# Side-chain replacements in a minibinder against gamma-glutamylcyclotransferase

The target is a gamma-glutamylcyclotransferase from Gammaproteobacteria.

Target sequence: MTIRVAVYGTLKKGLSNAHYLEHAHYLGTDCLTDIVLYDLGPWPGARLEASLGIDVEVYEIDTNQLQQLDELEDYDAIEPRNGMYDRIQIETRFGLAWVYLYLLPVEGRPRICSGGWLPGEGRDHRNMNDMEETTI

Starting binder sequence: MSELERALRKPLKRNRKFFMIKKGDKWYRGSVYVDRYINPDGTESYEAVLKIRGPEIDPEVLAEAKRIADKFVAKYKDAVYTLEEVIQ

Co-folded model of the target and the binder:
Amino acid sequence: MTIRVAVYGTLKKGLSNAHYLEHAHYLGTDCLTDIVLYDLGPWPGARLEASLGIDVEVYEIDTNQLQQLDELEDYDAIEPRNGMYDRIQIETRFGLAWVYLYLLPVEGRPRICSGGWLPGEGRDHRNMNDMEETTI
Amino acid sequence: MSELERALRKPLKRNRKFFMIKKGDKWYRGSVYVDRYINPDGTESYEAVLKIRGPEIDPEVLAEAKRIADKFVAKYKDAVYTLEEVIQ
């Protein structure tokens, strides 16, 4: 069975987690109107909300690669609502692809309704959800 | 319990805490899981995992992450946990 993933954050080419996909088959880019992004600071999170189009990269992966991505995203296959990210299948121009969806609260986080997430620029970090933040 | 038996059993309940640590301009993401199991004799067991993700292995970040994790894990009687380090 063919498995596809559409990525919008640190897994994209040239970003901090791109190495997780270095051996995956890159299919191309797409623009998804089914999701918006929230800027969580050092990384983004998607929610299933209508948008003007979010840029994604789509890859073909195997089951081992999917398991590695699930680990990275703290996806809980047994009880998805207990993870940091869930995932769902969304139609892309390359077929159905998994998209990770952020489950923690996003109140006060900047909302990105079009384009893509870029590291460093415009990030605002005032998150009041259950994710504790500590500076040392 | 043998390693194979442990690998095959599933937890009844997973408790979790997510956190972030900033040091300088670097960010680290922490995840603590505490899994609850029911033993054959009806008693409860708790097993915990601490995972740290970030740009490098940093002893000060690991120490702070362990401090946060220890506070969370302390809520679960006699939980035993292991540390996993993941470089992103």

All structures and binding outcomes described here are computational predictions, and none has been measured in an assay.

## The first strand and its surroundings

The first design is F18->Y + S31->N. On the binder's first strand, F18 rests against target D74, G83, M84, L104 and M131, while S31, on the second strand, hydrogen-bonds to D74. The variant is predicted to be strongly affinity-lowering relative to the starting sequence, which remains the current lead. No reliable binding geometry emerges. A hydroxyl may suit the largely nonpolar patch around binder F18 poorly, or asparagine may crowd target D74, but the two effects cannot be separated.

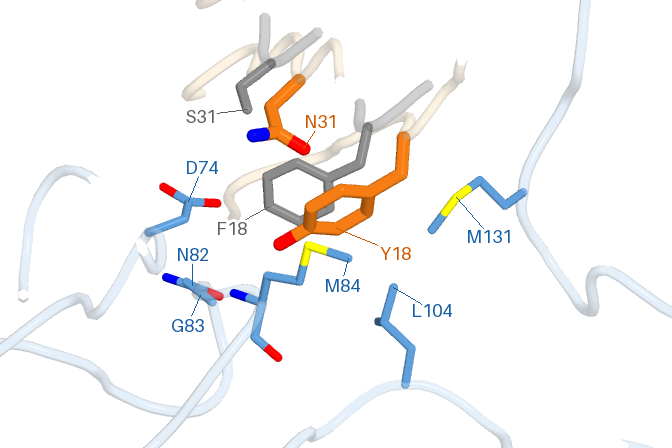
F18->Y + S31->N near target D74, M84, L104 and M131, with old side chains in gray, new ones in orange and target residues in blue. Throughout, dashed lines are the polar contacts of just the one model drawn; a bond that most other predictions lack is treated as absent in the text.

The next design, F19->Y, alters a first-strand ring that lies against target E132. Taken on its own, this replacement appears in the model to disfavor binding. Tyrosine keeps the contact, and elsewhere binder R14 gains a salt bridge to target D76 and binder I87 reaches target E71. The contacts do not explain the loss.

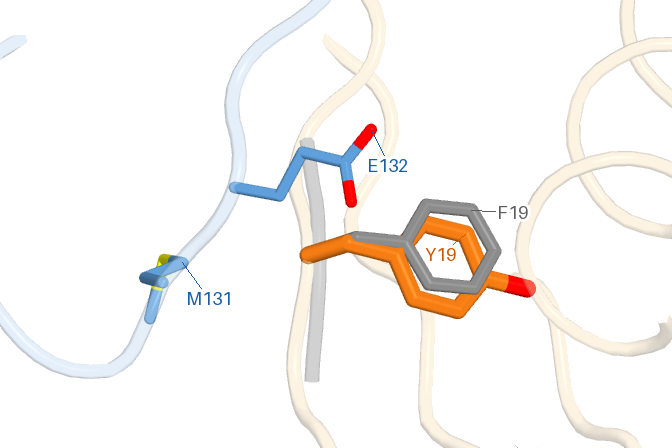
F19->Y beside target M131 and E132.

In R14->K + F19->A + V61->K, the same ring changes along with R14, whose backbone hydrogen-bonds to target N82, and V61, a second-helix residue that grazes target I136. With these replacements, predicted binding goes down sharply, and the binder cannot be placed with confidence. Alanine removes most of the surface offered to target E132, a plausible cost, although either lysine could also contribute.

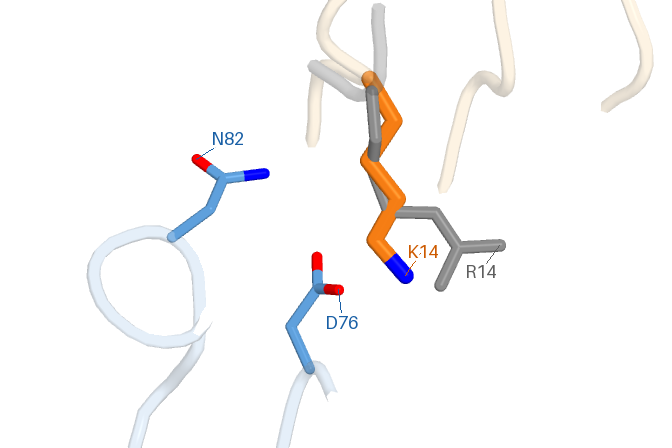
R14->K near target D76 and N82, with the variant superimposed on the earlier design's pose.

I68->P affects the second helix, where the isoleucine makes only glancing contact with target E132 and T134. The computed outcome is a less stable complex, with no dependable pose. Proline lacks the amide hydrogen needed for helical hydrogen bonding, so the cost may lie in the binder's own fold.

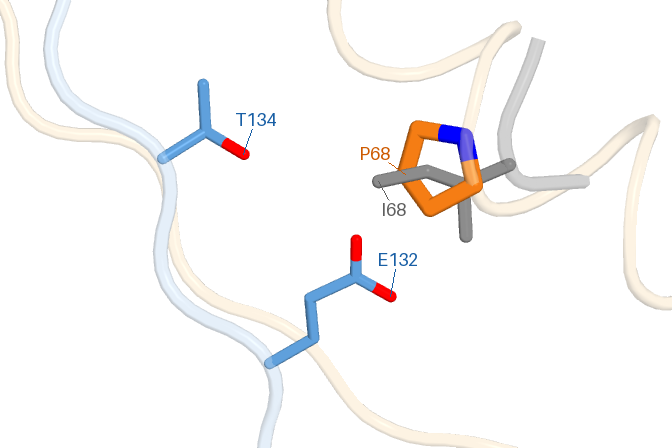
I68->P near target E132 and T134.

R14->A + F18->W returns to the binder residues that meet target N82 and the patch around target M84. The pair may render the binder far less potent than the current lead, according to the prediction, and leaves its placement uncertain. Both larger rings tried at binder position 18 accompany heavy losses, which suggests limited room. Neither is tested alone, however, and both replacements of R14 also accompany heavy losses.

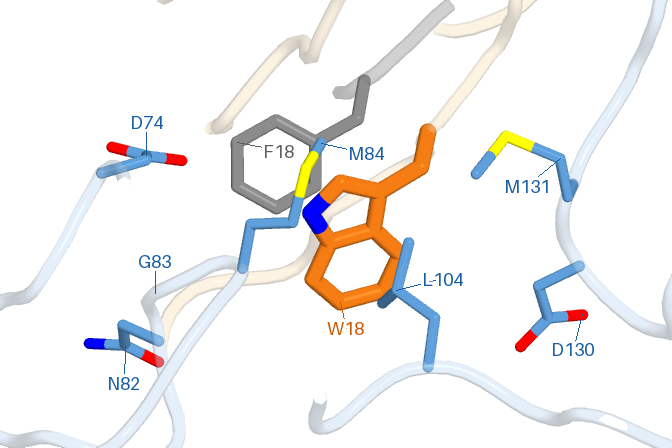
F18->W among target D74, G83, M84, L104 and M131.

The design I21->V + G24->R + W27->Q spans the first two strands and their connecting loop. Binder I21 leans on target I136, G24 only brushes it, and W27 lies against target P42. Under these replacements, modelled affinity moves steeply downward, and no trustworthy complex forms. Aromatic rings pair well with proline, so losing tryptophan is a reasonable suspect, though valine also offers less nonpolar surface than isoleucine.

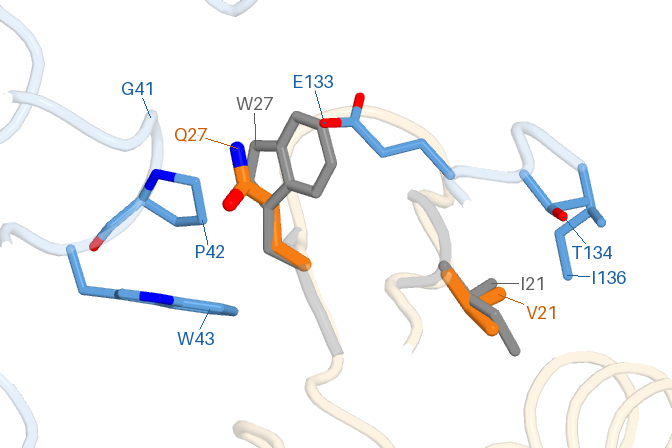
W27->Q + I21->V near target P42, W43 and I136, with the variant superimposed on the earlier design's pose.

## Around the target's C-terminal segment and acidic loop

K22->R + G24->K + R53->K again includes the loop glycine near target I136. Binder K22 pairs its backbone with target T134 and I136, while R53, on the third strand, touches target L72 and hydrogen-bonds to the backbone of target E71. This variant is predicted to be affinity-enhancing and becomes the current lead, with all three replacements carried forward. Binder R22 preserves the backbone pairing, K24 remains peripheral, and K53 keeps the arginine's contacts while adding a salt bridge to target D74. That charge pair is a plausible source of the gain, but it is not isolated.

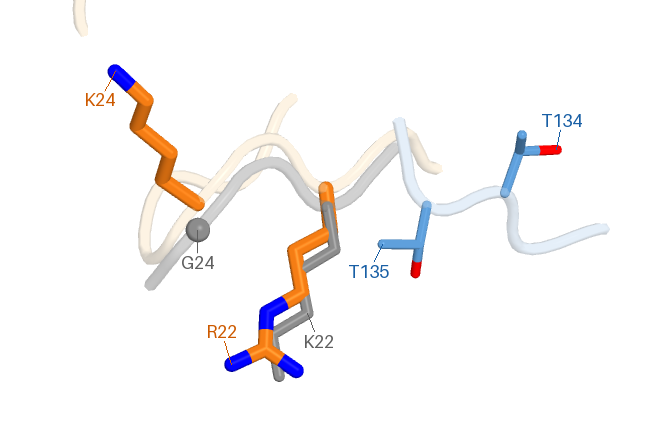
K22->R + G24->K beside target T134 and T135.

R16->K + F19->M + R22->S lies entirely on the first strand. Binder R16 hydrogen-bonds to the backbone of target N82, F19 contacts target E132, and R22 pairs with target T134 and I136. Taken together, the replacements appear to disfavor predicted binding strongly, and the pose becomes unreliable. Lysine may not reproduce arginine's hydrogen bond, methionine lacks the flat ring, and serine may support the strand less well. Their individual shares are unknown.

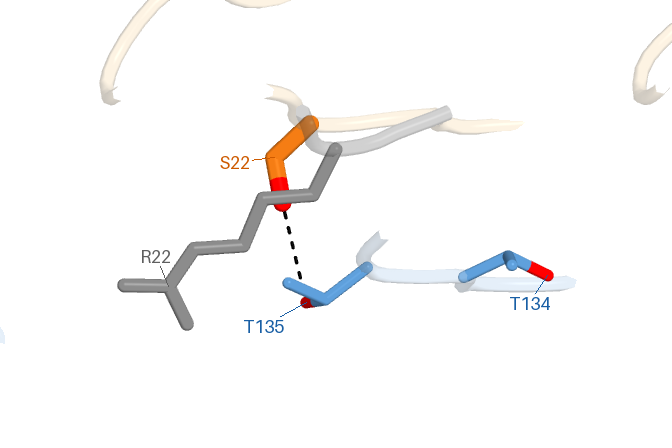
R22->S beside target T134 and T135.

A63->E + E64->K changes adjacent positions in the second helix. Binder A63 has no persistent target contact, whereas E64 rests on target T134 and I136. With this pair, predicted binding stays about where it is, and the lead is retained. Binder E63 still has no lasting partner, K64 touches the same two residues, and F18 recovers a backbone hydrogen bond with target E132. Tolerance of the charge reversal suggests that position 64 makes its contact mainly through side-chain carbons.

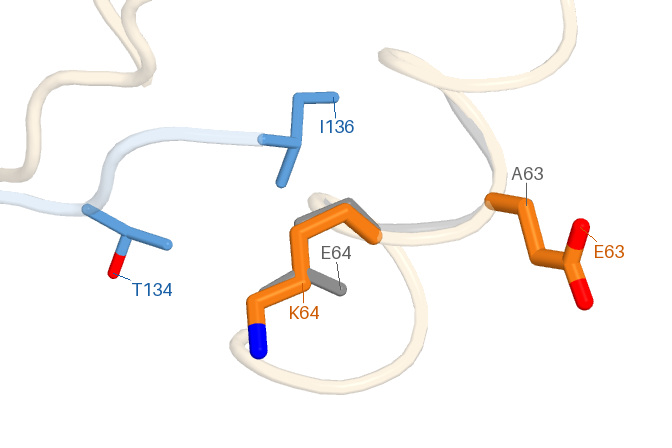
E64->K + A63->E near target T134 and I136.

S31->F replaces only the second-strand serine that hydrogen-bonds to target D74. The modelled outcome is a severe destabilization of the complex, with no credible pose. Phenylalanine cannot donate the hydrogen bond and would put a bulky nonpolar ring beside a carboxylate. Together with the asparagine variant, this suggests that the site needs a side chain that is small as well as polar.

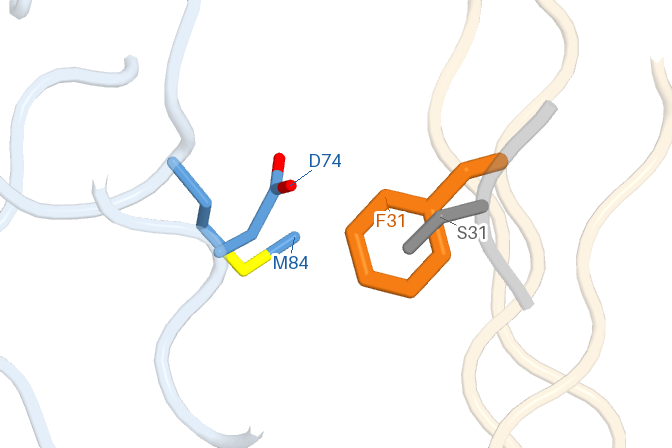
S31->F beside target D74 and M84.

F19->P + M20->I + I68->E involves two binder residues near target E132, F19 and the peripheral I68, together with M20. The methionine contacts target W43, M131 and E133, and its backbone pairs with target E132 and T134. In the prediction, this combination renders the binder much less potent than the current lead, and its position is unresolved. Proline probably distorts the pairing strand, although branching at binder position 20 or a new negative charge near target E132 could also matter.

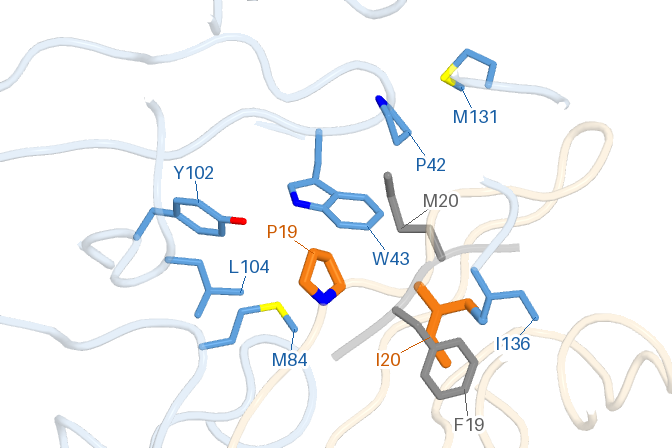
M20->I + F19->P near target P42, W43 and M131.

E64->L revisits the helix glutamate lying against target T134 and I136. Under this replacement, computed affinity scarcely moves, so the lead keeps E64. Leucine maintains both contacts, and binder E60 now reaches target I136. Since acidic, basic and nonpolar side chains perform similarly, the position seems to be a permissive edge of the interface.

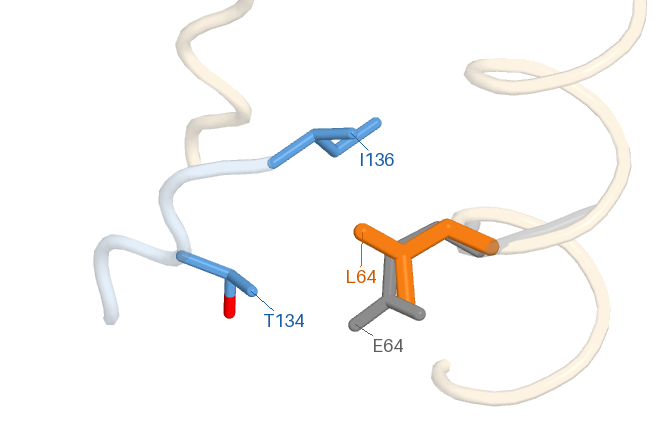
E64->L against target T134 and I136.

M20->R changes only the first-strand methionine that meets target W43, M131 and E133. The variant is predicted to enhance affinity, and it becomes the current lead. Arginine preserves those contacts and the backbone pairing while forming salt bridges to target D130 and E133. Binder K17 and I68 also settle against target E132. The long arginine stem probably substitutes for methionine, and its charged tip appears to gain more from the two carboxylates than it loses by approaching target R109.

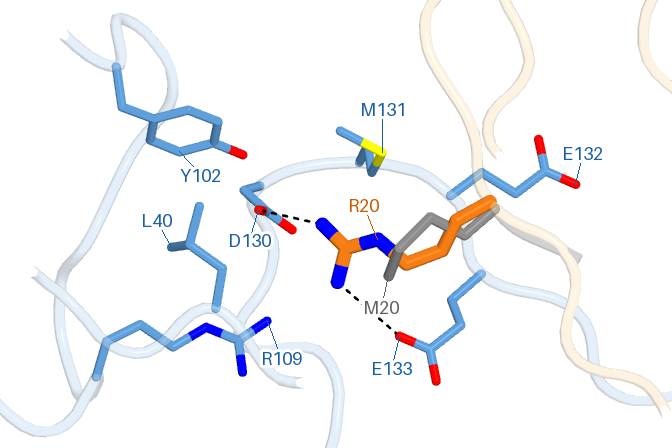
M20->R among target R109, D130, M131 and E133.

## From the first strand to the E71 side of the interface

K24->G + K51->Q restores glycine to the loop position that skims target I136 and replaces a third-strand lysine that forms a salt bridge with target E71. As a pair, these replacements appear in the model to disfavor binding heavily. Binder Q51 only grazes target D74, and the pose shifts. Binder E64 gains a hydrogen bond to target T134, but R14 and R16 lose theirs to target N82, and S31 loses its bond to target D74. Because the starting binder makes those three bonds with G24 present, the missing salt bridge is the likelier cause, though this remains an inference.

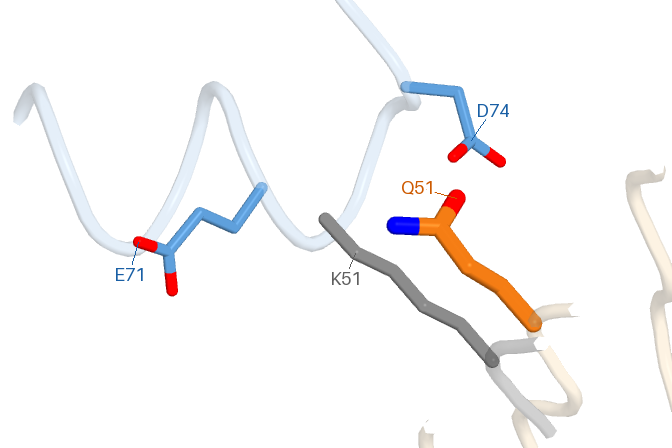
K51->Q near target E71 and D74.

R16->G + R20->Y + R22->E replaces three first-strand arginines, which respectively bond to target N82, bridge target D130 and E133, and pair with the backbone of target T134 and I136. When all three are made, predicted binding falls a long way, and no convincing pose remains. The design removes three positive charges and adds a negative one opposite an acidic surface, which probably weakens attraction. Glycine may also loosen the strand.

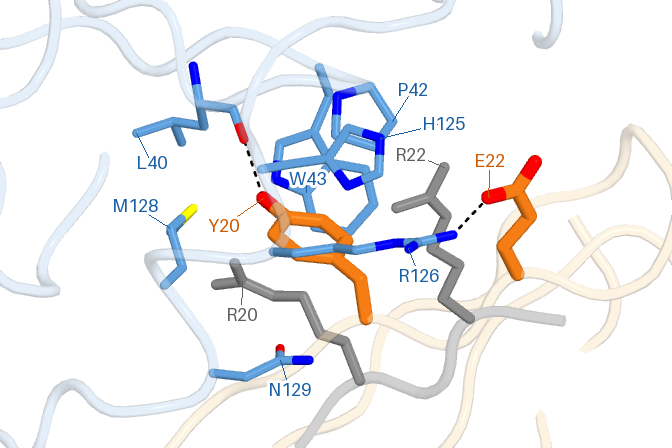
R20->Y + R22->E, shown with target L40, P42, W43 and H125.

V49->I + Q88->I combines a third-strand valine that lacks any lasting target contact with the binder's C-terminal glutamine, which lightly touches target H19 and L72. The predicted outcome is a more stable complex, and both replacements enter the lead. Binder I49 still stays clear of the target, while I88 forms a backbone hydrogen bond to target H19, and binder E85 comes near the like-charged target E71. Better internal packing or a better-placed terminus could account for the gain, but neither replacement is tested alone.

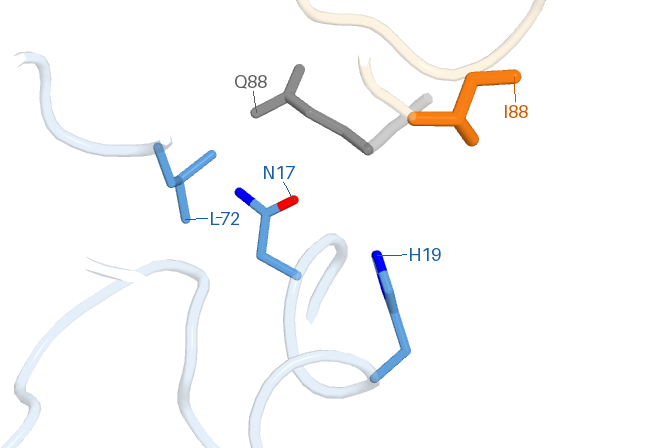
Q88->I near target N17, H19 and L72.

## The assembled interface

The best design overall carries M20->R + K22->R + G24->K + V49->I + R53->K + Q88->I. It is predicted to bind far better than the starting sequence, with a confidently modelled interface.

Final binder sequence: MSELERALRKPLKRNRKFFRIRKKDKWYRGSVYVDRYINPDGTESYEAILKIKGPEIDPEVLAEAKRIADKFVAKYKDAVYTLEEVII

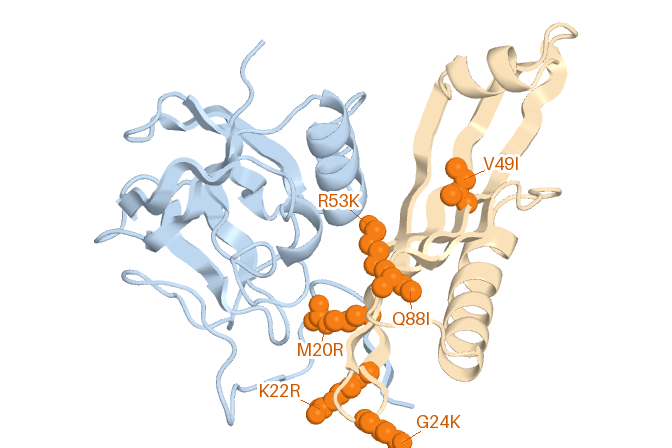
The whole final complex, with the target in pale blue, the binder in pale orange and side chains that differ from the start as orange spheres.

The predictions favor a binder whose first strand pairs with the target's backbone from E132 to I136 and whose positive charges meet the target's carboxylates. The clearest single gain is arginine at binder position 20, which combines nonpolar contact with salt bridges to target D130 and E133. Binder K17 pairs with target E132, and K51 with target E71. Target D74 is surrounded by binder R29, S31, Y33 and K53, and a small hydrogen-bond donor is preferred at position 31.

Binder F19 is favored over tyrosine. The predictions also support retaining F18 against target M84, L104 and M131, W27 against target P42, I21 against target I136, and R14 and R16 beside target N82, although this evidence comes from combined replacements. Binder position 64 accepts varied chemistry. The changes to avoid are bulk at position 31, proline in the pairing strand or second helix and, more tentatively, larger rings at position 18 and the removal of positive charges facing the acidic surface.